# Fitting a minibinder to a helix of BLOC-1 subunit 7

A helix offers a binder no deep pocket. This site, on biogenesis of lysosome-related organelles complex 1 subunit 7 from jawed vertebrates, presented a stripe of leucines and valines bordered by arginines and amides. The chemical problem was to cover that nonpolar stripe without stranding the polar groups alongside it.

Target sequence: RESQVELREHIDSLATELCRINEDQKVALDLDPYVKKLLNARRRVVLVNNILQNAQERLRRLNHNVAKETARRRAILEASGGYSQGSPSK

The starting binder had 89 residues in three helices: MSEEEEEVRLDILLFLVDLKEIVKTIASILKNNPPLPPEDLEELRDIARDAVEEAEDAIDDEDDDEEKEALREALEMFKRNIEEVFKQF

Computed backbone of the complex, before any changes:
Amino acid sequence: RESQVELREHIDSLATELCRINEDQKVALDLDPYVKKLLNARRRVVLVNNILQNAQERLRRLNHNVAKETARRRAILEASGGYSQGSPSK
Amino acid sequence: MSEEEEEVRLDILLFLVDLKEIVKTIASILKNNPPLPPEDLEELRDIARDAVEEAEDAIDDEDDDEEKEALREALEMFKRNIEEVFKQF
Repeated sequence: RESQVELREHIDSLATELCRINEDQKVALDLDPYVKKLLNARRRVVLVNNILQNAQERLRRLNHNVAKETARRRAILEASGGYSQGSPSK
Repeated sequence: MSEEEEEVRLDILLFLVDLKEIVKTIASILKNNPPLPPEDLEELRDIARDAVEEAEDAIDDEDDDEEKEALREALEMFKRNIEEVFKQF
């Protein structure tokens, strides 16, 4: 029950961000035509969304591994070269 | 607007956000890890391909032409954005 509340808050935050982006760009991309068309396909929207969430999990796992490899290579280059790449910026 | 209509709108918004988030995540991985090792690049392509193929299969199971059209339009945008990201990197 608390997990469902947290999910709705996350979805609402994402919806707010989409509305802000849409207003900011003044794009005539009216989401209402997409929403109306997709209301009739709600079951498939949910099914496809599960497929997309699975892809997101795979991407998250890949990103974690690749970011670790990138950080490891950077640390090796710093240790072997003794040269700091890029100045700290503040 | 009823509670059920709000939930349907949220499901649709989540679907559209998920499409965008996948494209952004692929772009972020490519941008933040140059050069991506070949096996990781191939896995990235496999993840994107599997998502598109599985979504296309789910759409093909739908008999209603109106619902297919809506899903195809969103999926075509998704495929185009993915292709554009891979071309840039």

All structures were computed, and every binding outcome is a prediction drawn from a modeled interface, not a measurement. A script chose the binder substitutions, and each mutant was built on and compared with the incumbent, the best design up to that point.

## The nonpolar stripe and its ends

With A51V and L71D introduced, predicted affinity fell sharply. Binder A51, in helix 2, had grazed target I51 and A55, while L71, in helix 3, had rested against target L38, A41 and R44. The mutant could not be placed reliably. Burying an aspartate is costly and valine might have crowded the interface, but neither effect was isolated.

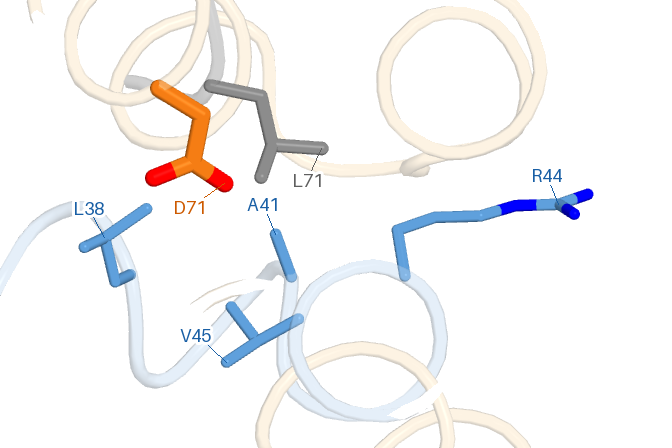
L71D overlaid on the earlier pose near target L38, A41, R44 and V45, with the old side chain gray, the new one orange and target residues blue. Only one of the repeated predictions is pictured each time, with dashes for its possible hydrogen bonds; only those that persist from model to model count as bonds in the text.

With I29Q and A51I in place, modeled binding dropped steeply. Binder I29, late in helix 1, had leaned on target N63, and the mutant had no dependable pose. Both mutants that enlarged A51 had now fared badly, suggesting limited room there, though each carried another substitution.

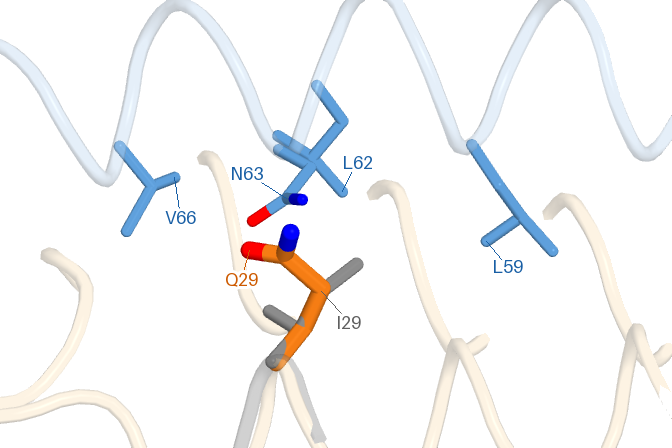
I29Q overlaid on the earlier pose near target L59, L62, N63 and V66.

Next came E7R and F15V, both in helix 1, and predicted affinity improved greatly. Binder F15 had spanned target L38, V45, V48 and L52, whereas valine touched only V48 and L52. Binder E7 had skimmed target R42, and arginine lay against it despite their like charges.

Neither change looked helpful locally, but the pose shifted. Binder E4 gained a salt bridge to target R42, and binder E5 a hydrogen bond to target Y34, while some contacts with target L38, L39 and R44 were lost. Removing the bulky ring may have let the helix settle differently, although the credit belonged to the pair. This mutant became the incumbent.

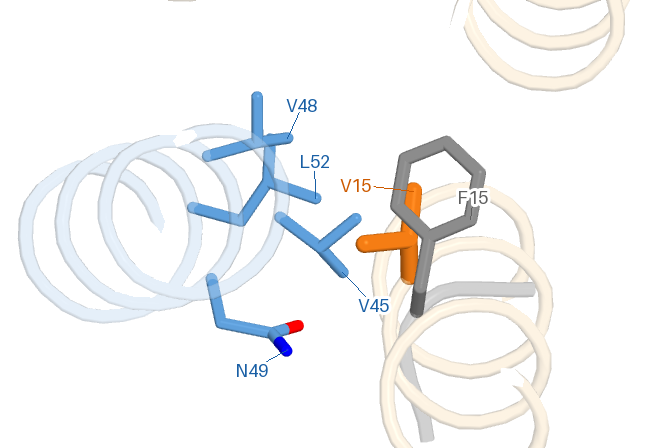
F15V, with the old binder overlaid on the new pose, near target V45, V48, N49 and L52.

I22N and E54A in the binder were expected to lower affinity severely. I22, in helix 1, had nestled among target L52, Q56 and L59, and E54, in helix 2, had touched target I51. No trustworthy pose emerged. An amide between leucines would struggle to replace its hydrogen bonds to water, making I22N a plausible but unproven cause.

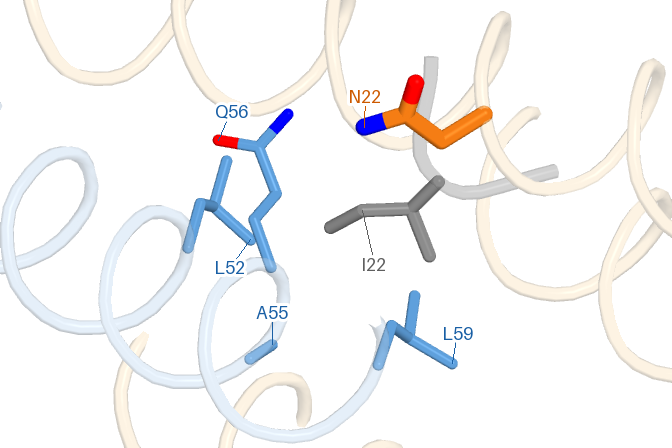
I22N overlaid on the earlier pose near target L52, A55, Q56 and L59.

Once N33W and L44F were introduced, computed affinity plunged. Binder N33, in the loop after helix 1, had touched target V66 and hydrogen-bonded to T70, while binder L44, in helix 2, had met target L62. Either ring might have been too large, but the mutant's placement was too uncertain to tell.

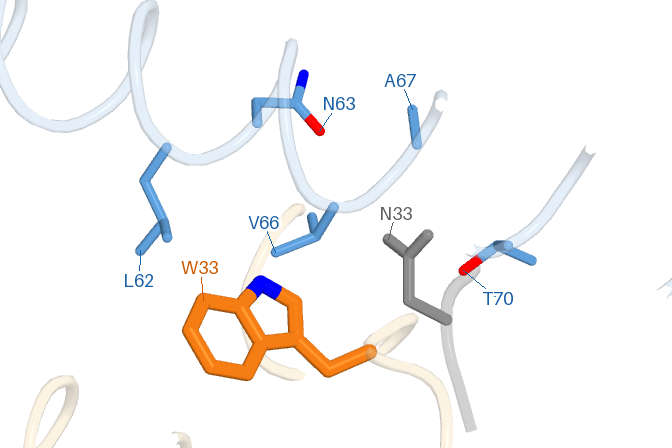
N33W overlaid on the earlier pose near target L62, N63, V66, A67 and T70.

## The polar borders and neighboring side chains

With D11G and D18R in place in helix 1, predicted binding rose. Binder D11 had formed a salt bridge with target R42 and touched V45; glycine gave these up but made a backbone hydrogen bond to target N49. Binder D18 had contacted only target L52, whereas arginine lay along L52, Q53 and Q56 and hydrogen-bonded to N49 and Q56.

Arginine suits such a border, since its stem can cover a leucine while its tip reaches amides. Glycine may have allowed a closer approach, but their shares of the gain were not separated. The new incumbent carried both, along with R7 and V15.

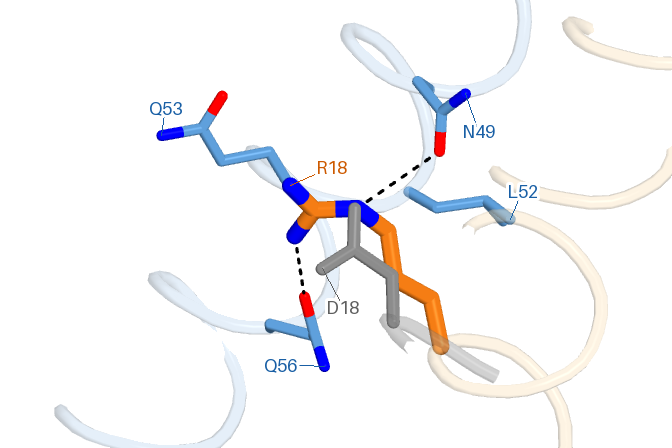
D18R beside target N49, L52, Q53 and Q56.

For A58V and D61R, predicted affinity was about the same. In helix 2, valine extended position 58's contact from target L47 to R44 and V48. In the following loop, arginine lost D61's hydrogen bond to target N40 and its salt bridges to R43 and R44, though binder E62 now paired with R44. Gains may have offset losses, and the incumbent stayed.

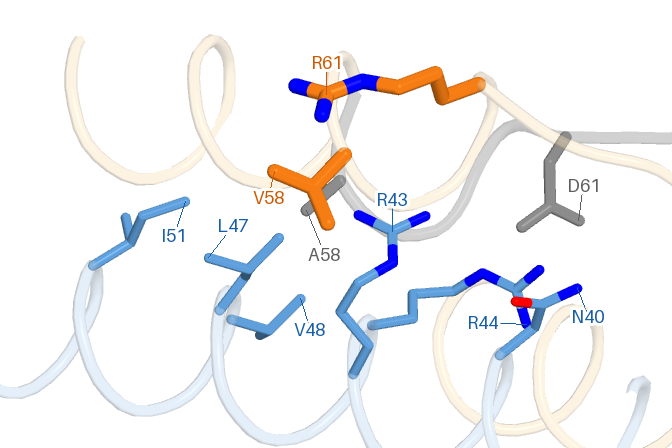
A58V and D61R near target N40, R43, R44, L47, V48 and I51.

A55T and D63E were expected to leave affinity essentially intact. Threonine in helix 2 met target V48 as alanine had. In the loop, glutamate still touched target N40 but lost the aspartate's hydrogen bond, and binder E43 lost its salt bridge to target R58. These polar links appeared dispensable, perhaps because water competes for them. Neither substitution was kept.

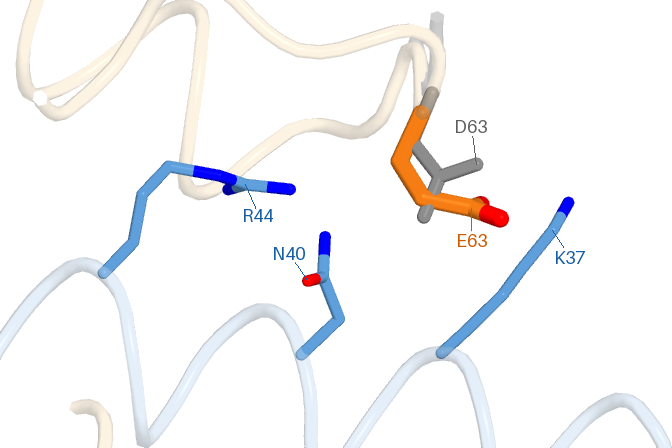
D63E, with the old binder overlaid on the new pose, near target K37, N40 and R44.

With I22V and E54R introduced, modeled affinity held steady, so the incumbent remained. Valine kept target L59 but no longer reached L52 or Q56. Arginine touched target I51 as glutamate had, and binder D46 gained a salt bridge to target R58. Set beside the I22N mutant, this suggested that nonpolar character mattered more than exact size at position 22.

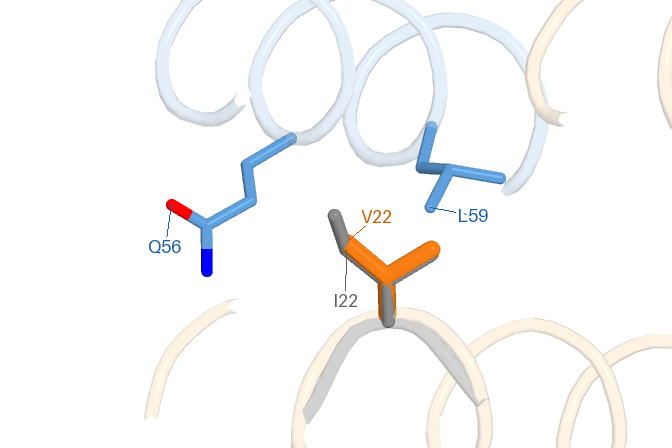
I22V, with the old binder overlaid on the new pose, near target Q56 and L59.

With V15T and E54R in place, predicted binding stayed level and the incumbent stood. Threonine, similar to valine in shape, traded contact with target V48 and L52 for hydrogen bonds to N49, while binder R18 lost its own bond to N49. Binder R54 again met target I51. Position 15 seemed to accept a small side chain of either polarity.

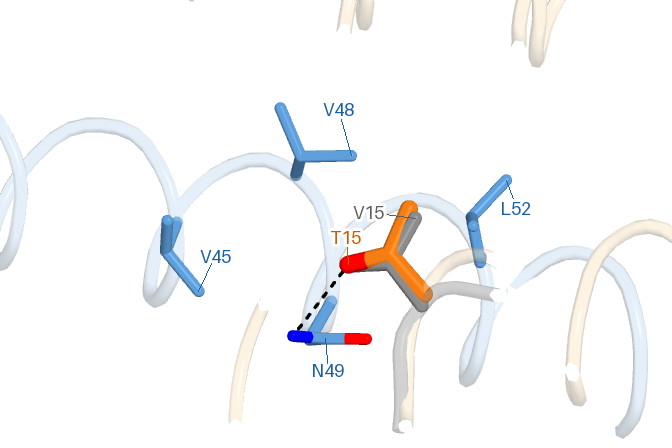
V15T beside target V45, V48, N49 and L52.

## The N-terminus and the two contact helices

The mutant carrying M1S and D61G maintained its predicted affinity and was not adopted. The binder's terminal methionine had rested on target V35, whereas serine only brushed L38. Glycine at 61 made no persistent target contact. The acidic side chain had now been removed in separate mutants without evident net cost.

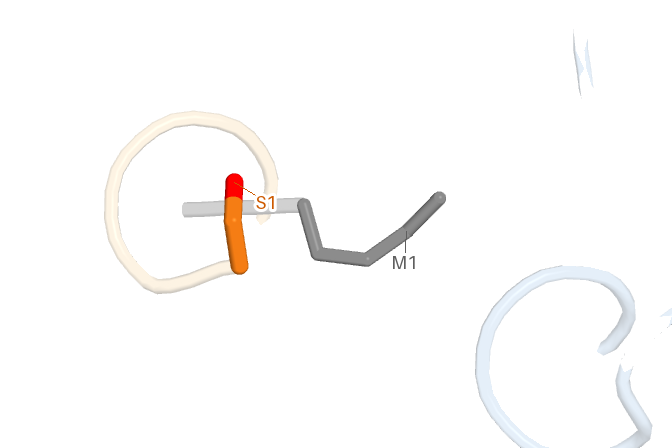
M1S, with the old binder overlaid on the new pose and no target residue close enough to be drawn.

M1S with E54R was expected to leave affinity about unchanged. Serine again gave up target V35, and arginine stayed on target I51. The salt bridge from binder D46 to target R58 had accompanied every E54R mutant, yet none displaced the incumbent. An additional ion pair had not been enough.

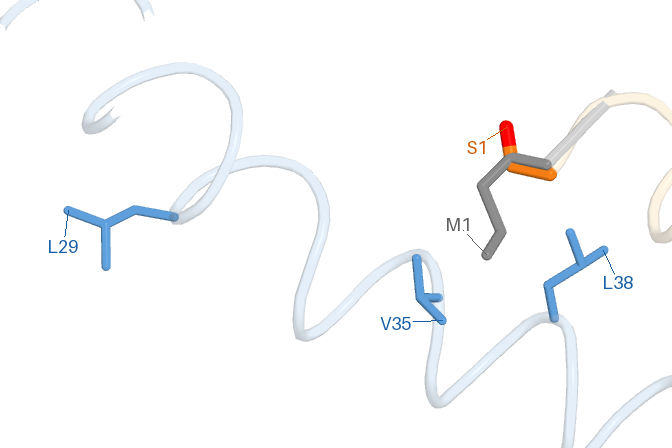
M1S near target L29, V35 and L38.

With G11Y and E43W introduced, predicted affinity fell a long way. Binder G11 had offered its backbone to target N49, while E43, in helix 2, had paired with target R58 and touched L62. No reliable pose was found. Since E43's salt bridge had lapsed harmlessly before, added bulk at either position seemed the likelier explanation.

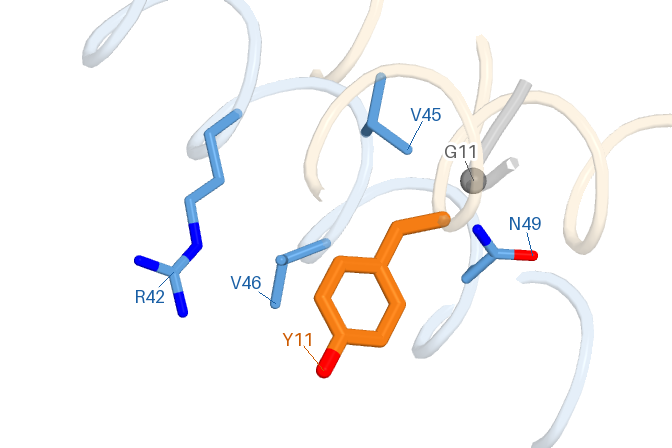
G11Y overlaid on the earlier pose near target R42, V45, V46 and N49.

With L19Q and I47V in place, computed binding barely moved, and neither was carried forward. Glutamine in helix 1 still lay against target L52, presumably through its methylenes. Valine in helix 2 retained isoleucine's contacts with target A55, R58 and L59, so a slightly smaller nonpolar group appeared sufficient.

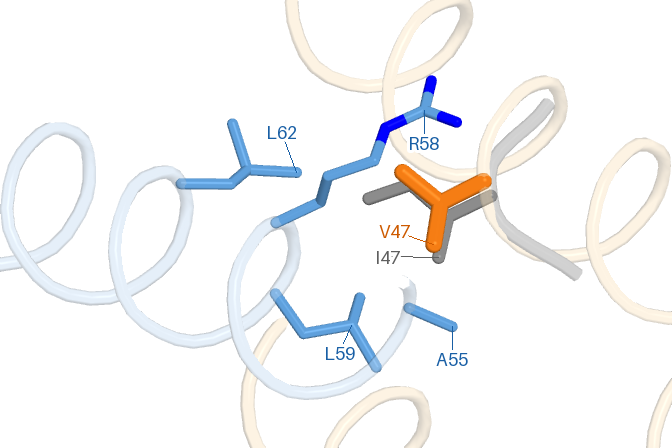
I47V beside target A55, R58, L59 and L62.

Then came M1L and R7F, with predicted affinity maintained. Leucine moved the terminal contact from target V35 to Y34 and L38. Phenylalanine lay against target R42 and V46, removing the like-charge pairing. The incumbent stayed, and arginine's dispensability hinted that the earlier gain owed more to F15V or to losing E7.

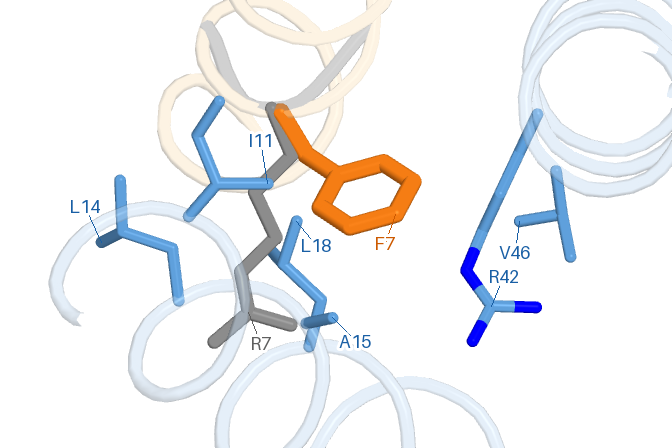
R7F, with the old binder overlaid on the new pose, near target I11, L14, A15, L18, R42 and V46.

## The surface from target V48 to T70

N33W and E43W together were expected to reduce affinity drastically. Binder N33 had met target V66 and T70, and E43 target R58 and L62; the mutant gave no credible pose. Each tryptophan had appeared in another poor mutant, but never alone, so either or both could have been responsible.

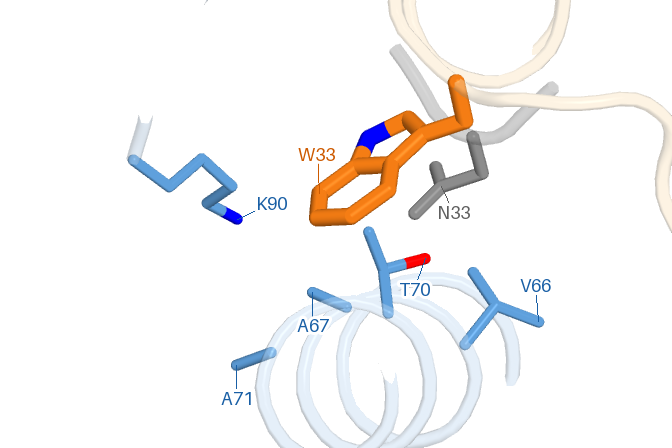
N33W overlaid on the earlier pose near target V66, A67, T70, A71 and K90.

When I47Q and A55W were introduced in helix 2, predicted affinity collapsed. Binder I47 had contacted target A55, R58 and L59, and binder A55 had faced target V48. The new contacts could not be modeled with confidence. As valine and threonine had been tolerated at these respective positions, buried polarity at 47 or excess bulk at 55 was a reasonable inference.

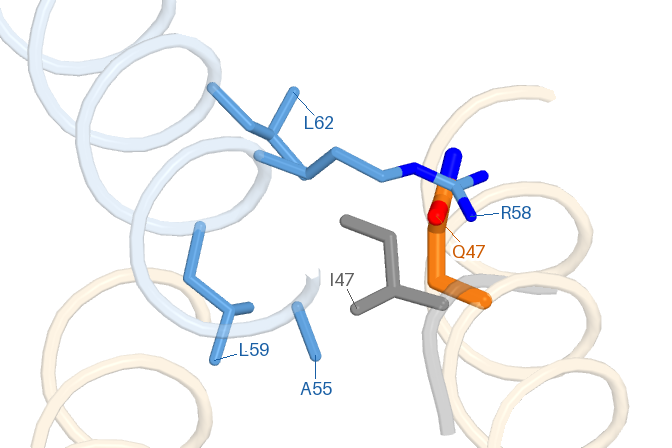
I47Q overlaid on the earlier pose near target A55, R58, L59 and L62.

With I29D and L44I in place, modeled binding fell steeply and the pose was unresolved. The original side chains had met target N63 and L62, respectively. Aspartate put charge where hydrocarbon had been, and isoleucine moved a branch nearer the backbone. Both polar replacements at 29 and both reshapings at 44 had occurred in poor mutants, always with a partner substitution.

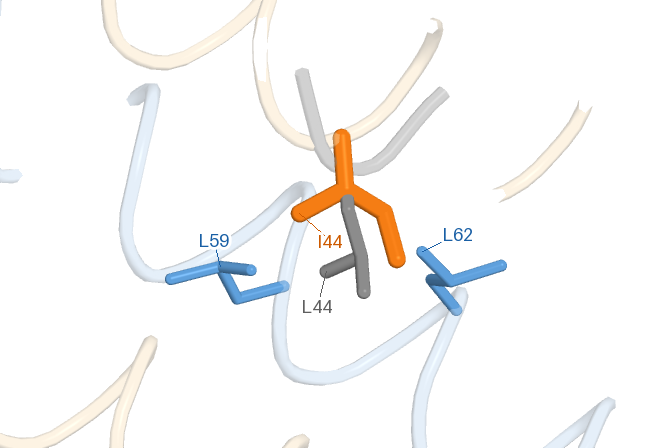
L44I overlaid on the earlier pose near target L59 and L62.

For L14E and D46S, predicted affinity was essentially maintained, and the incumbent was retained. Glutamate in helix 1 touched target N49 as leucine had. In helix 2, aspartate had only skimmed target R58, whereas serine hydrogen-bonded to it. Both positions behaved like forgiving edges of the interface.

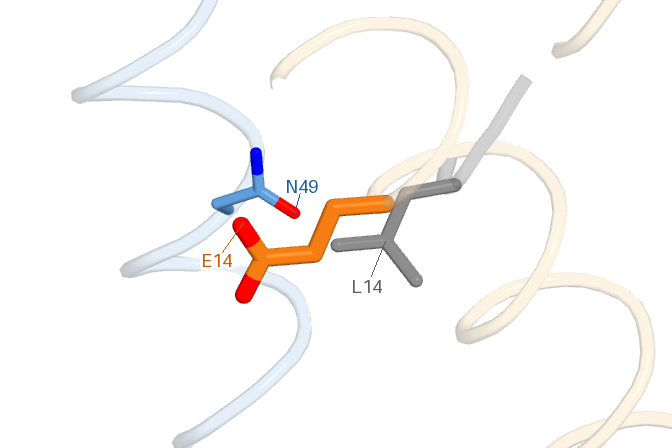
L14E beside target N49.

## The whole interface

The best design carried E7R, D11G, F15V and D18R. It had a confidently modeled interface and was predicted to bind far better than the start.

Final sequence: MSEEEERVRLGILLVLVRLKEIVKTIASILKNNPPLPPEDLEELRDIARDAVEEAEDAIDDEDDDEEKEALREALEMFKRNIEEVFKQF

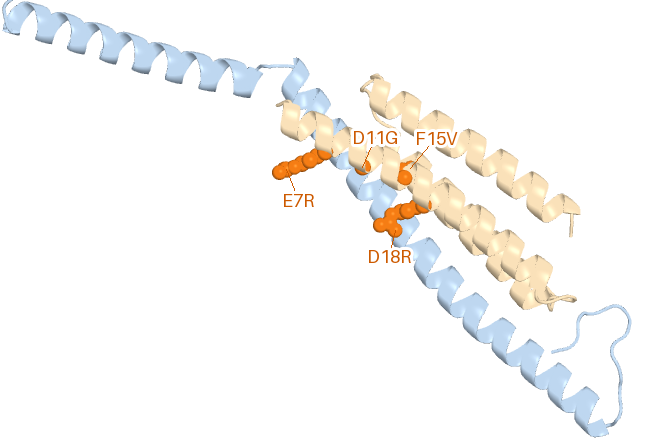
The final complex, with the target pale blue, the binder pale orange and side chains that differ from the start shown as orange spheres.

The predictions favored a binder helix with small residues at 11 and 15, facing target V48, N49 and L52, and a long hydrogen-bond donor at 18, reaching target N49 and Q56. They favored nonpolar side chains at binder 22 and 47 around target L59, with isoleucine or valine sufficient. They also supported retaining binder I29, N33, E43, L44, A51 and L71, although all that evidence came from paired substitutions.

Binder positions 1, 7, 14, 19, 46, 61 and 63 tolerated change, as did charge reversal at 54, and extra surface salt bridges brought no clear predicted gain. The features to avoid, on these predictions, were polar replacements at binder 22, 29, 47 and 71, large rings at 11, 15, 33, 43, 44 and 55, and added bulk at 51.